Q: The target is a carboxymuconolactone decarboxylase-like domain-containing protein.

Target sequence: MDSNRYLRGWEKLKEIDGEQGEKVIAALSGIAPDFADYLIEFPFGDIYSRPGLDLKARELAVVAALTALGNAAPQLKVHLHGALNVGCSRQEIVEVLMQMAVYAGFPAALNGLFAAREVFEARDAVA

Starting binder: SMTKEEKLKELSEKRDKESYRAIKRHRALFVLAIFNKDAKMTPDEVFEEFKEKTKEINEKFDKIEEEIKNQ

Predicted starting complex, target first:
């Protein structure tokens, strides 16, 4: 176990997912602590820490992928927060979700848009 | 006596053990900070302790590693 990889993963998780990501890790630690470590180390410590694609582009790609899957609403909301945290605009997020109607159909796109509305309302309520 | 390669392997194993202990401690303290209202450390304080411990591990083992490589 490499504490540098783990530290880098924690820093990246805080930067992207923020408080939402920390809560996921804490919840996992009671059920599957090793999986919580893997979630920190590989997605965040390794993949998201690579220089080849910036975090805005990575988060828009994640929003697209989770919207198209159609069964990952809690994780979609985490990454909608993440996209805003790393500097994506609300309009950029809406454009990606509308685009998913082309590739994943209107039901998936509508579910994504309503998830985004919920996230925007939540962030406006604490602003 | 141990070869340079054997010394580096042994050092790597010791580094891994100390790193694992640091991660395990951090995880335990982080869970307490999130879920226990009486926790003495905030989540941010727990993270800063882990950063300092990681720095200590790096300084200790990087120094020893460099000494072995220069033999």
């Amino acid at each position: 176990m490499d504490s540098n990889r783990y530290l880098r993963g924690w820093e990246k998780l805080k930067e992207i997912d923020g408080e939402q990501g920390e809560k996921v890790i804490a919840a996992l630690s009671g059920i599957a602590p090793d999986f919580a470590d893997y979630l920190i180390e590989f997605p965040f410590g390794d993949i998201y820490s690579r220089p080849g694609l910036d975090l805005k582009a990575r988060e828009l790609a994640v929003v697209a992928a989770l919207t198209a899957l159609g069964n990952a609403a809690p994780q979609l909301k985490v990454h909608l927060h993440g996209a805003l945290n790393v500097g994506c605009s609300r309009q950029e997020i809406v454009e990606v979700l509308m685009q998913m109607a082309v590739y994943a159909g209107f039901p998936a796109a509508l579910n994504g848009l309503f998830a985004a509305r919920e996230v925007f309302e939540a962030r406006d309520a604490v602003a | 006596s141990m070869t340079k390669e054997e010394k580096l392997k042994e050092l790597s194993e010791k580094r891994d053990k100390e790193s694992y202990r640091a991660i395990k401690r951090h995880r335990a303290l982080f869970v307490l900070a999130i879920f226990n209202k009486d926790a003495k450390m905030t989540p941010d304080e727990v993270f800063e302790e882990f950063k300092e411990k990681t720095k200590e591990i790096n300084e200790k083992f990087d120094k020893i590693e460099e000494e072995i490589k220069n033999q």

A: All structures and binding effects here are computed, and none of these binders has been made or assayed.

Q: What do the binder mutations Arg27Leu in helix 1 and Asn58Thr in helix 2 do together?

A: This mutant is predicted to bind worse, so the starting binder remains the template. Arg27 forms a salt bridge with target Asp37, touches Ser29 and Pro33, and hydrogen-bonds to the Pro33 backbone. Asn58 hydrogen-bonds to target Asn4. Leucine cannot replace arginine's polar bonds, but the mutant has no reliable placement, and the two effects cannot be separated.

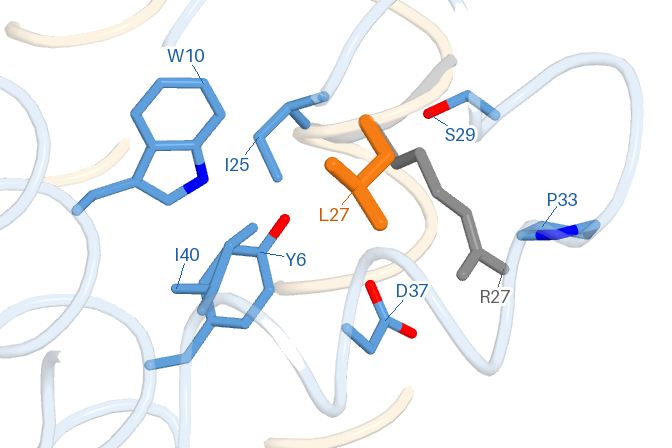
Arg27Leu overlaid on the template's pose near target Ser29, Pro33 and Asp37, with the old side chain gray, the new one orange and target residues blue. The close-ups each come from a single predicted structure, whose polar contacts are dashed; the text follows the consensus of the predictions, so the two can differ.

Q: And Asn58Leu alone?

A: It is computed to be unfavorable. Where the mutant sits is uncertain, but leucine's side chain cannot hydrogen-bond to target Asn4, which suggests that this bond is useful.

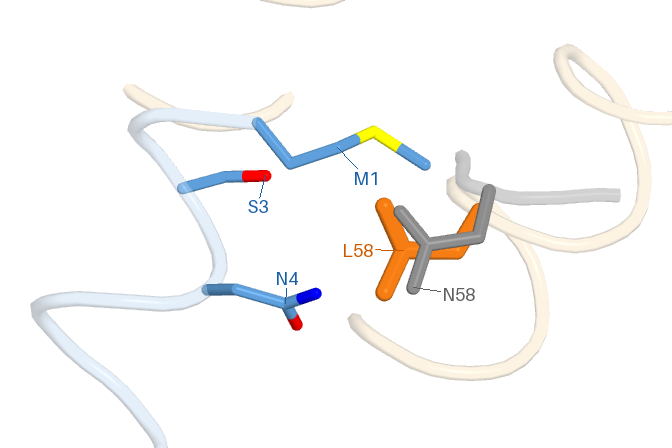
Asn58Leu with target Met1, Ser3 and Asn4.

Q: What about Asp16Leu in helix 1 with Phe50Met in helix 2?

A: The predicted effect is negative. Asp16 only grazes target Met1, whereas Phe50 rests against target Ser3, Tyr6 and Leu7. Losing the ring may loosen that packing, though the modelled complex is unreliable and either mutation could be responsible.

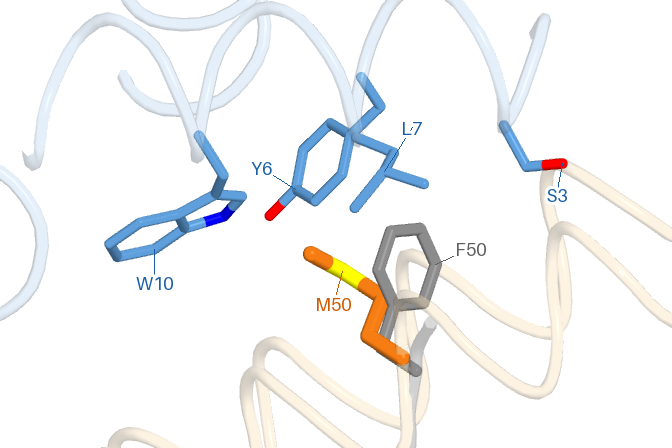
Phe50Met overlaid on the template's pose, with target Ser3, Tyr6, Leu7 and Trp10.

Q: How does Phe30Trp in helix 1 fare?

A: Predicted binding is about the same, and the template stays. Both rings meet target Trp10 and Glu22, but tryptophan gives up Ala26, as does binder Ile34. Binder Arg27 gains a salt bridge to target Asp34 while leaving Ser29, so gains and losses may cancel.

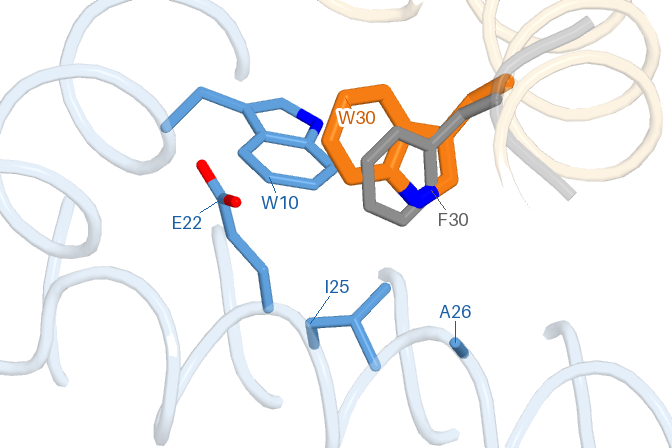
Phe30Trp with target Trp10, Glu22, Ile25 and Ala26.

Q: And Tyr20Lys, earlier in that helix?

A: It is computed to be neutral and is not kept. Either side chain lies against target Met1, so this contact seems not to need a ring.

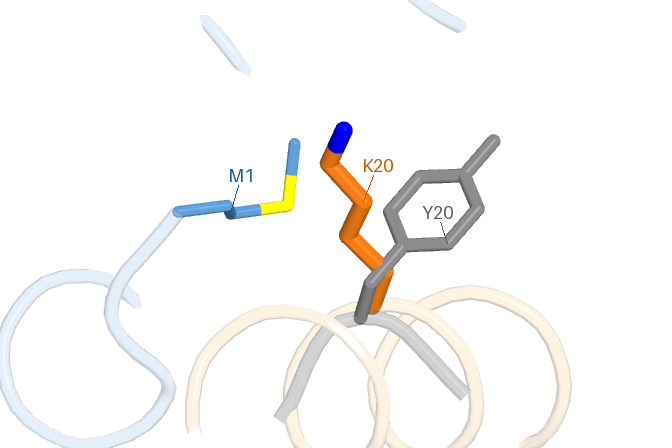
Tyr20Lys beside target Met1.

Q: What happens with Phe30Glu and Phe47Glu, one on each helix?

A: The pair is expected to reduce affinity. In the template both rings touch target Trp10, and Phe47 also meets target Leu7, Glu11 and Lys14. The mutant cannot be placed with confidence, but it plausibly suffers from losing hydrophobic surface and bringing negative charges near target Glu11 and Glu22.

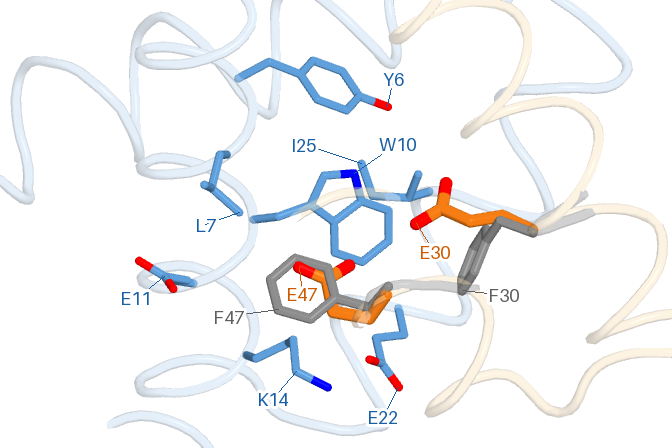
Phe30Glu and Phe47Glu overlaid on the template's pose, with target Trp10, Glu11, Lys14 and Glu22.

Q: What does Thr54Val do in helix 2?

A: This mutant is predicted to bind better and becomes the template. Threonine contacts target Ser3, Asn4 and Leu7, and valine retains Ser3 and Leu7. Swapping a hydroxyl for a methyl probably suits the nonpolar Leu7, even though binder His26 loses target Tyr6 and binder Phe50 loses target Ser3.

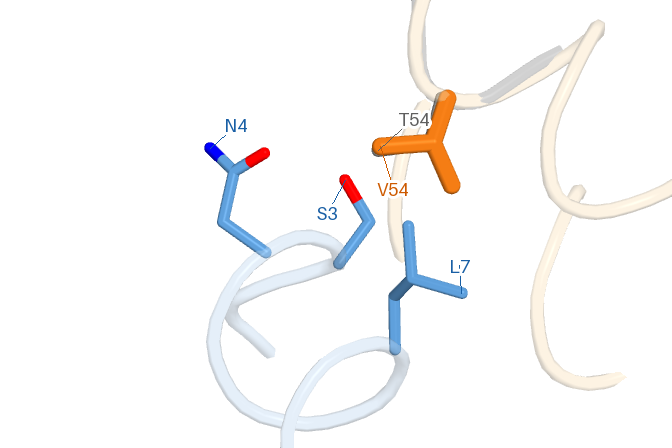
Thr54Val with target Ser3, Asn4 and Leu7.

Q: And Ile57Asn, a turn further along?

A: Affinity is expected to stay much the same, so Ile57 remains. Isoleucine only brushes target Ser3, and asparagine makes no lasting contact. Binder Val54 also slips away from Ser3, apparently at little cost.

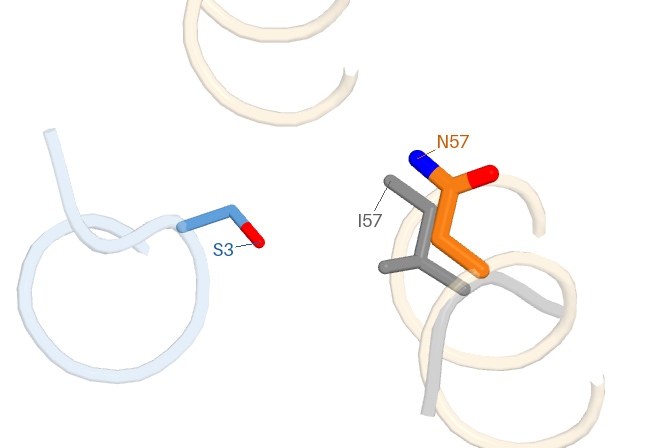
Ile57Asn near target Ser3.

Q: What about Lys51Met in the same helix?

A: The mutation is computed to be unfavorable. Lys51 leans on target Leu7, which methionine could in principle do too. With no dependable structure for the mutant, the contacts leave this unexplained.

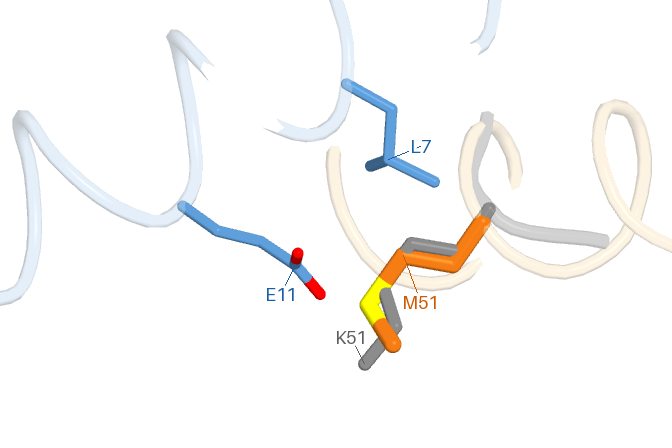
Lys51Met with target Leu7 and Glu11.

Q: How does Phe47Tyr compare?

A: Its predicted effect is neutral, and it is not carried forward. The ring keeps target Leu7, Trp10, Glu11 and Lys14 and adds a hydrogen bond to Glu11. That bond may only repay the cost of taking the hydroxyl out of water.

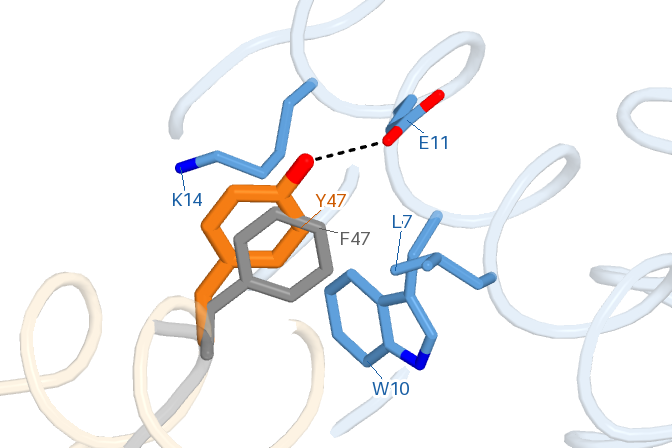
Phe47Tyr with target Leu7, Trp10, Glu11 and Lys14.

Q: And Ile23Lys in helix 1?

A: It is expected to reduce affinity. Isoleucine nestles among target Met1, Ser3 and Tyr6, while lysine keeps only Tyr6 and forms a salt bridge with target Glu41. Binder Ser19 and Tyr20 also lose target Ser3 and Met1, respectively. The new charge pair, plus one between binder Lys51 and target Glu11, apparently cannot compensate.

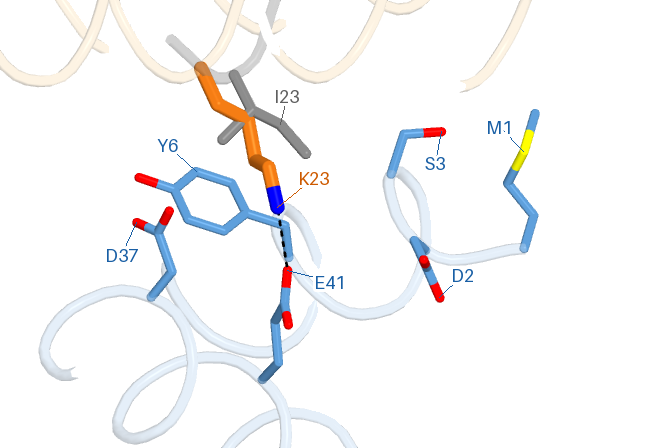
Ile23Lys with target Met1, Ser3, Tyr6 and Glu41.

Q: What comes of Asp16Gly?

A: Binding is predicted to be essentially unchanged, and the template stands. Both residues hardly reach target Met1, consistent with a peripheral position.

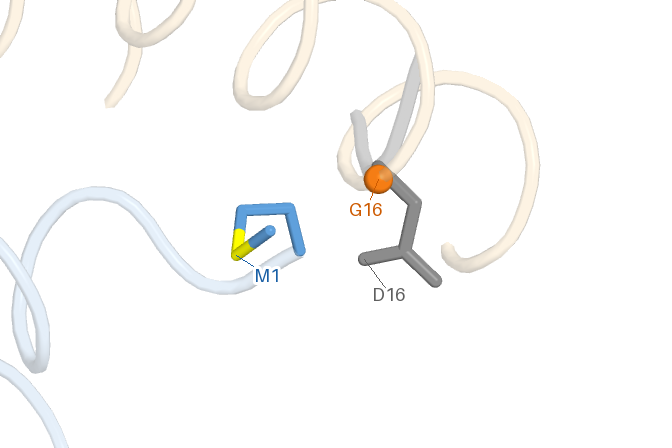
Asp16Gly near target Met1.

Q: What about Ile34Met, late in helix 1?

A: The predicted effect is positive, and Met34 joins Val54 in the template. Isoleucine touches only target Ala26, while methionine also reaches Glu22 and Lys23. Its longer, flexible chain probably covers the nonpolar stems of those charged residues.

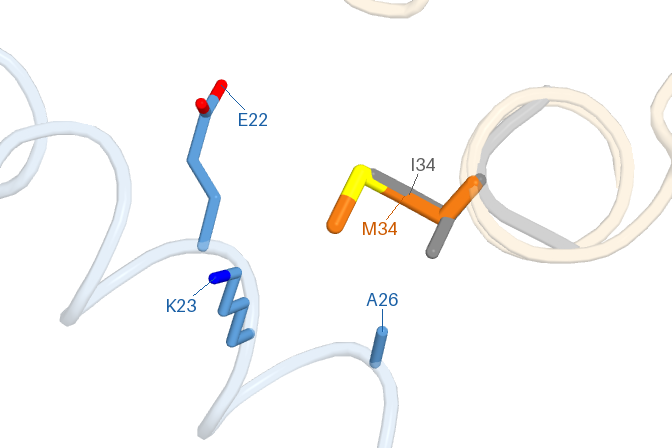
Ile34Met with target Glu22, Lys23 and Ala26.

Q: And Phe30Gln?

A: This mutant is predicted to bind worse. In the current template Phe30 spans target Trp10, Glu22, Ile25 and Ala26. Glutamine holds only Trp10, and binder Met34 loses target Ala26. Since tryptophan is tolerated, the site appears to prefer a large hydrophobic ring.

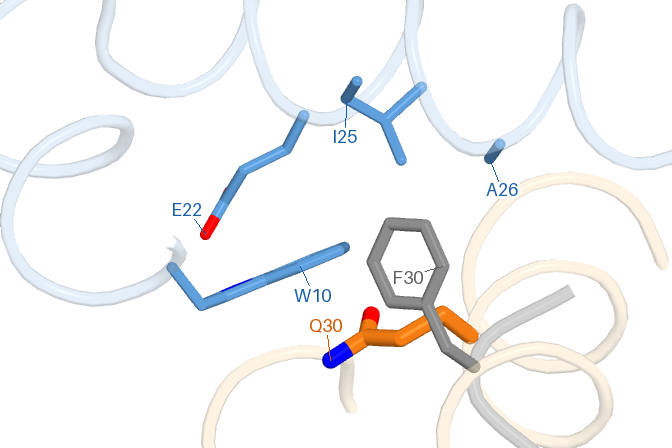
Phe30Gln with target Trp10, Glu22, Ile25 and Ala26.

Q: What does Phe47Lys do?

A: It is computed to be strongly unfavorable. The ring's contacts with target Leu7, Trp10, Glu11 and Lys14 give way to a salt bridge with target Glu19, and the binder shifts. Despite new contacts elsewhere, binder Ser19 loses target Ser3 and binder Ile23 loses target Met1. This suggests that the ring anchors the whole arrangement.

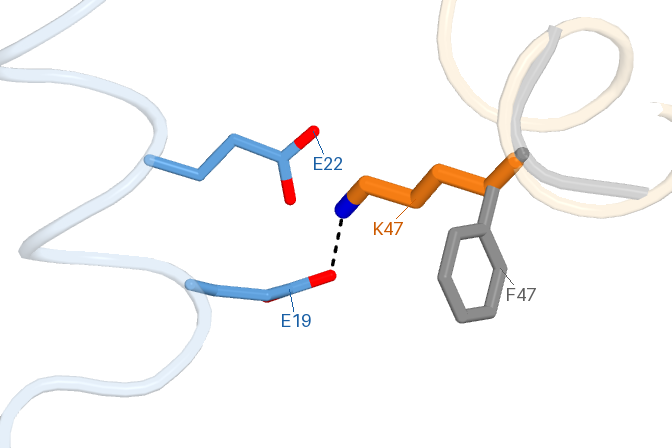
Phe47Lys with the template overlaid on the mutant's pose, showing target Glu19 and Glu22.

Q: How about Asp16Leu with Arg27Pro?

A: The pair is expected to reduce affinity greatly. Asp16 is marginal to the interface, but Arg27 contacts target Ser29 and Pro33 and pairs with Asp37. Proline removes that charge and tends to break helices. This is a likely cause, although the mutation is not isolated and the mutant's placement is uncertain.

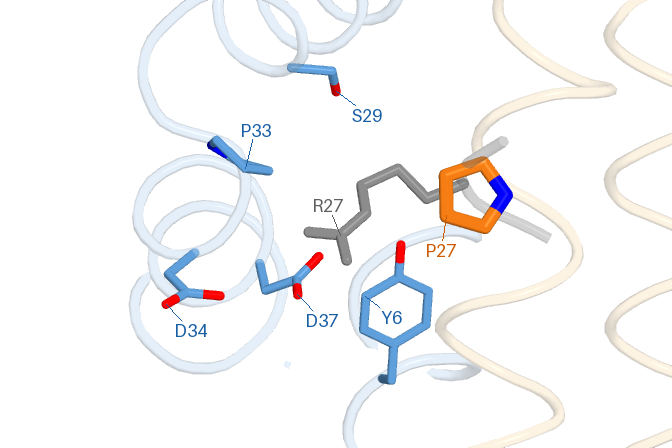
Arg27Pro overlaid on the template's pose, with target Ser29, Pro33 and Asp37.

Q: And Ser19Asp with Arg27Lys, both in helix 1?

A: This mutant is predicted to bind far better, and both mutations enter the template. Asp19 keeps serine's contact and hydrogen bond with target Ser3 and adds a bond to its backbone, despite the like charge of target Asp2 nearby. Lys27 leaves target Ser29 and Pro33 but settles against Asp37, preserving the salt bridge. Either change, or both, could account for the gain.

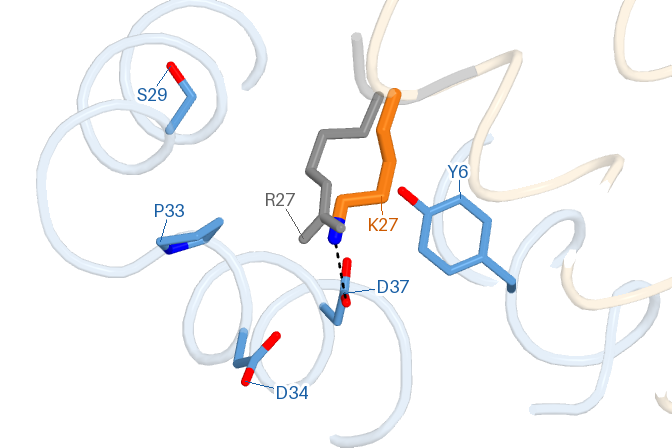
Arg27Lys with target Ser29, Pro33 and Asp37.

Q: What about Asp19Asn with Phe47His?

A: The predicted effect is strongly negative, so neither is kept. Asn19 still hydrogen-bonds to target Ser3 but loses the backbone bond. His47 keeps target Trp10, Glu11 and Lys14 and hydrogen-bonds to Glu11, yet loses Leu7. Both losses may matter, and a new salt bridge from binder Lys51 to target Glu11 does not rescue the mutant.

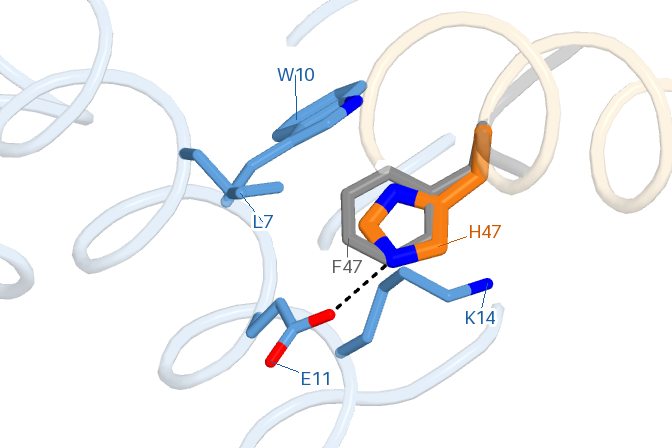
Phe47His with target Leu7, Trp10, Glu11 and Lys14.

Q: Which design comes out best overall?

A: The one carrying Ser19Asp, Arg27Lys, Ile34Met and Thr54Val. It is predicted to bind far better than the starting binder, with a confidently modelled interface.

Final binder: SMTKEEKLKELSEKRDKEDYRAIKRHKALFVLAMFNKDAKMTPDEVFEEFKEKVKEINEKFDKIEEEIKNQ

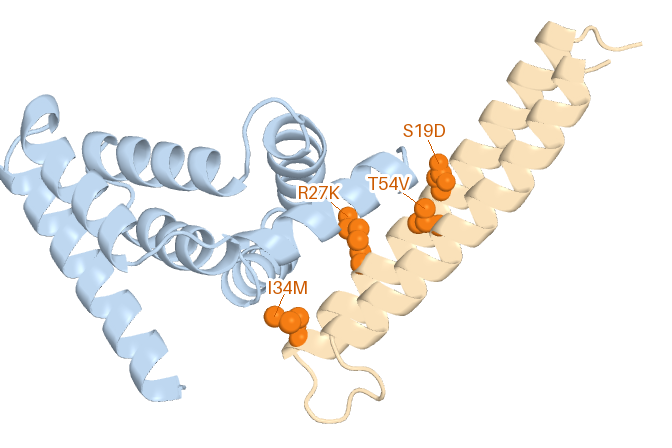
The final complex, with the target pale blue, the binder pale orange and side chains that differ from the start as orange spheres.

Q: So what does this target want from a binder?

A: The predictions favor large aromatic rings at binder positions 30 and 47, around target Trp10. Nonpolar side chains extend that core: binder Ile23, Phe50 and Val54 cover the target's Ser3, Tyr6 and Leu7 patch, and binder Met34 reaches target Glu22, Lys23 and Ala26. The favored polar links join binder Asp19 to target Ser3, binder Lys27 to target Asp37 and binder Asn58 to target Asn4, though the gain from Asp19 and Lys27 is seen only jointly.

The predictions disfavor trading the core rings or Ile23 for charged or smaller polar residues, even when a new salt bridge forms. They also argue for keeping binder Lys51 and, more tentatively, a positive charge at binder position 27. The single mutations at binder positions 16, 20 and 57 make little predicted difference.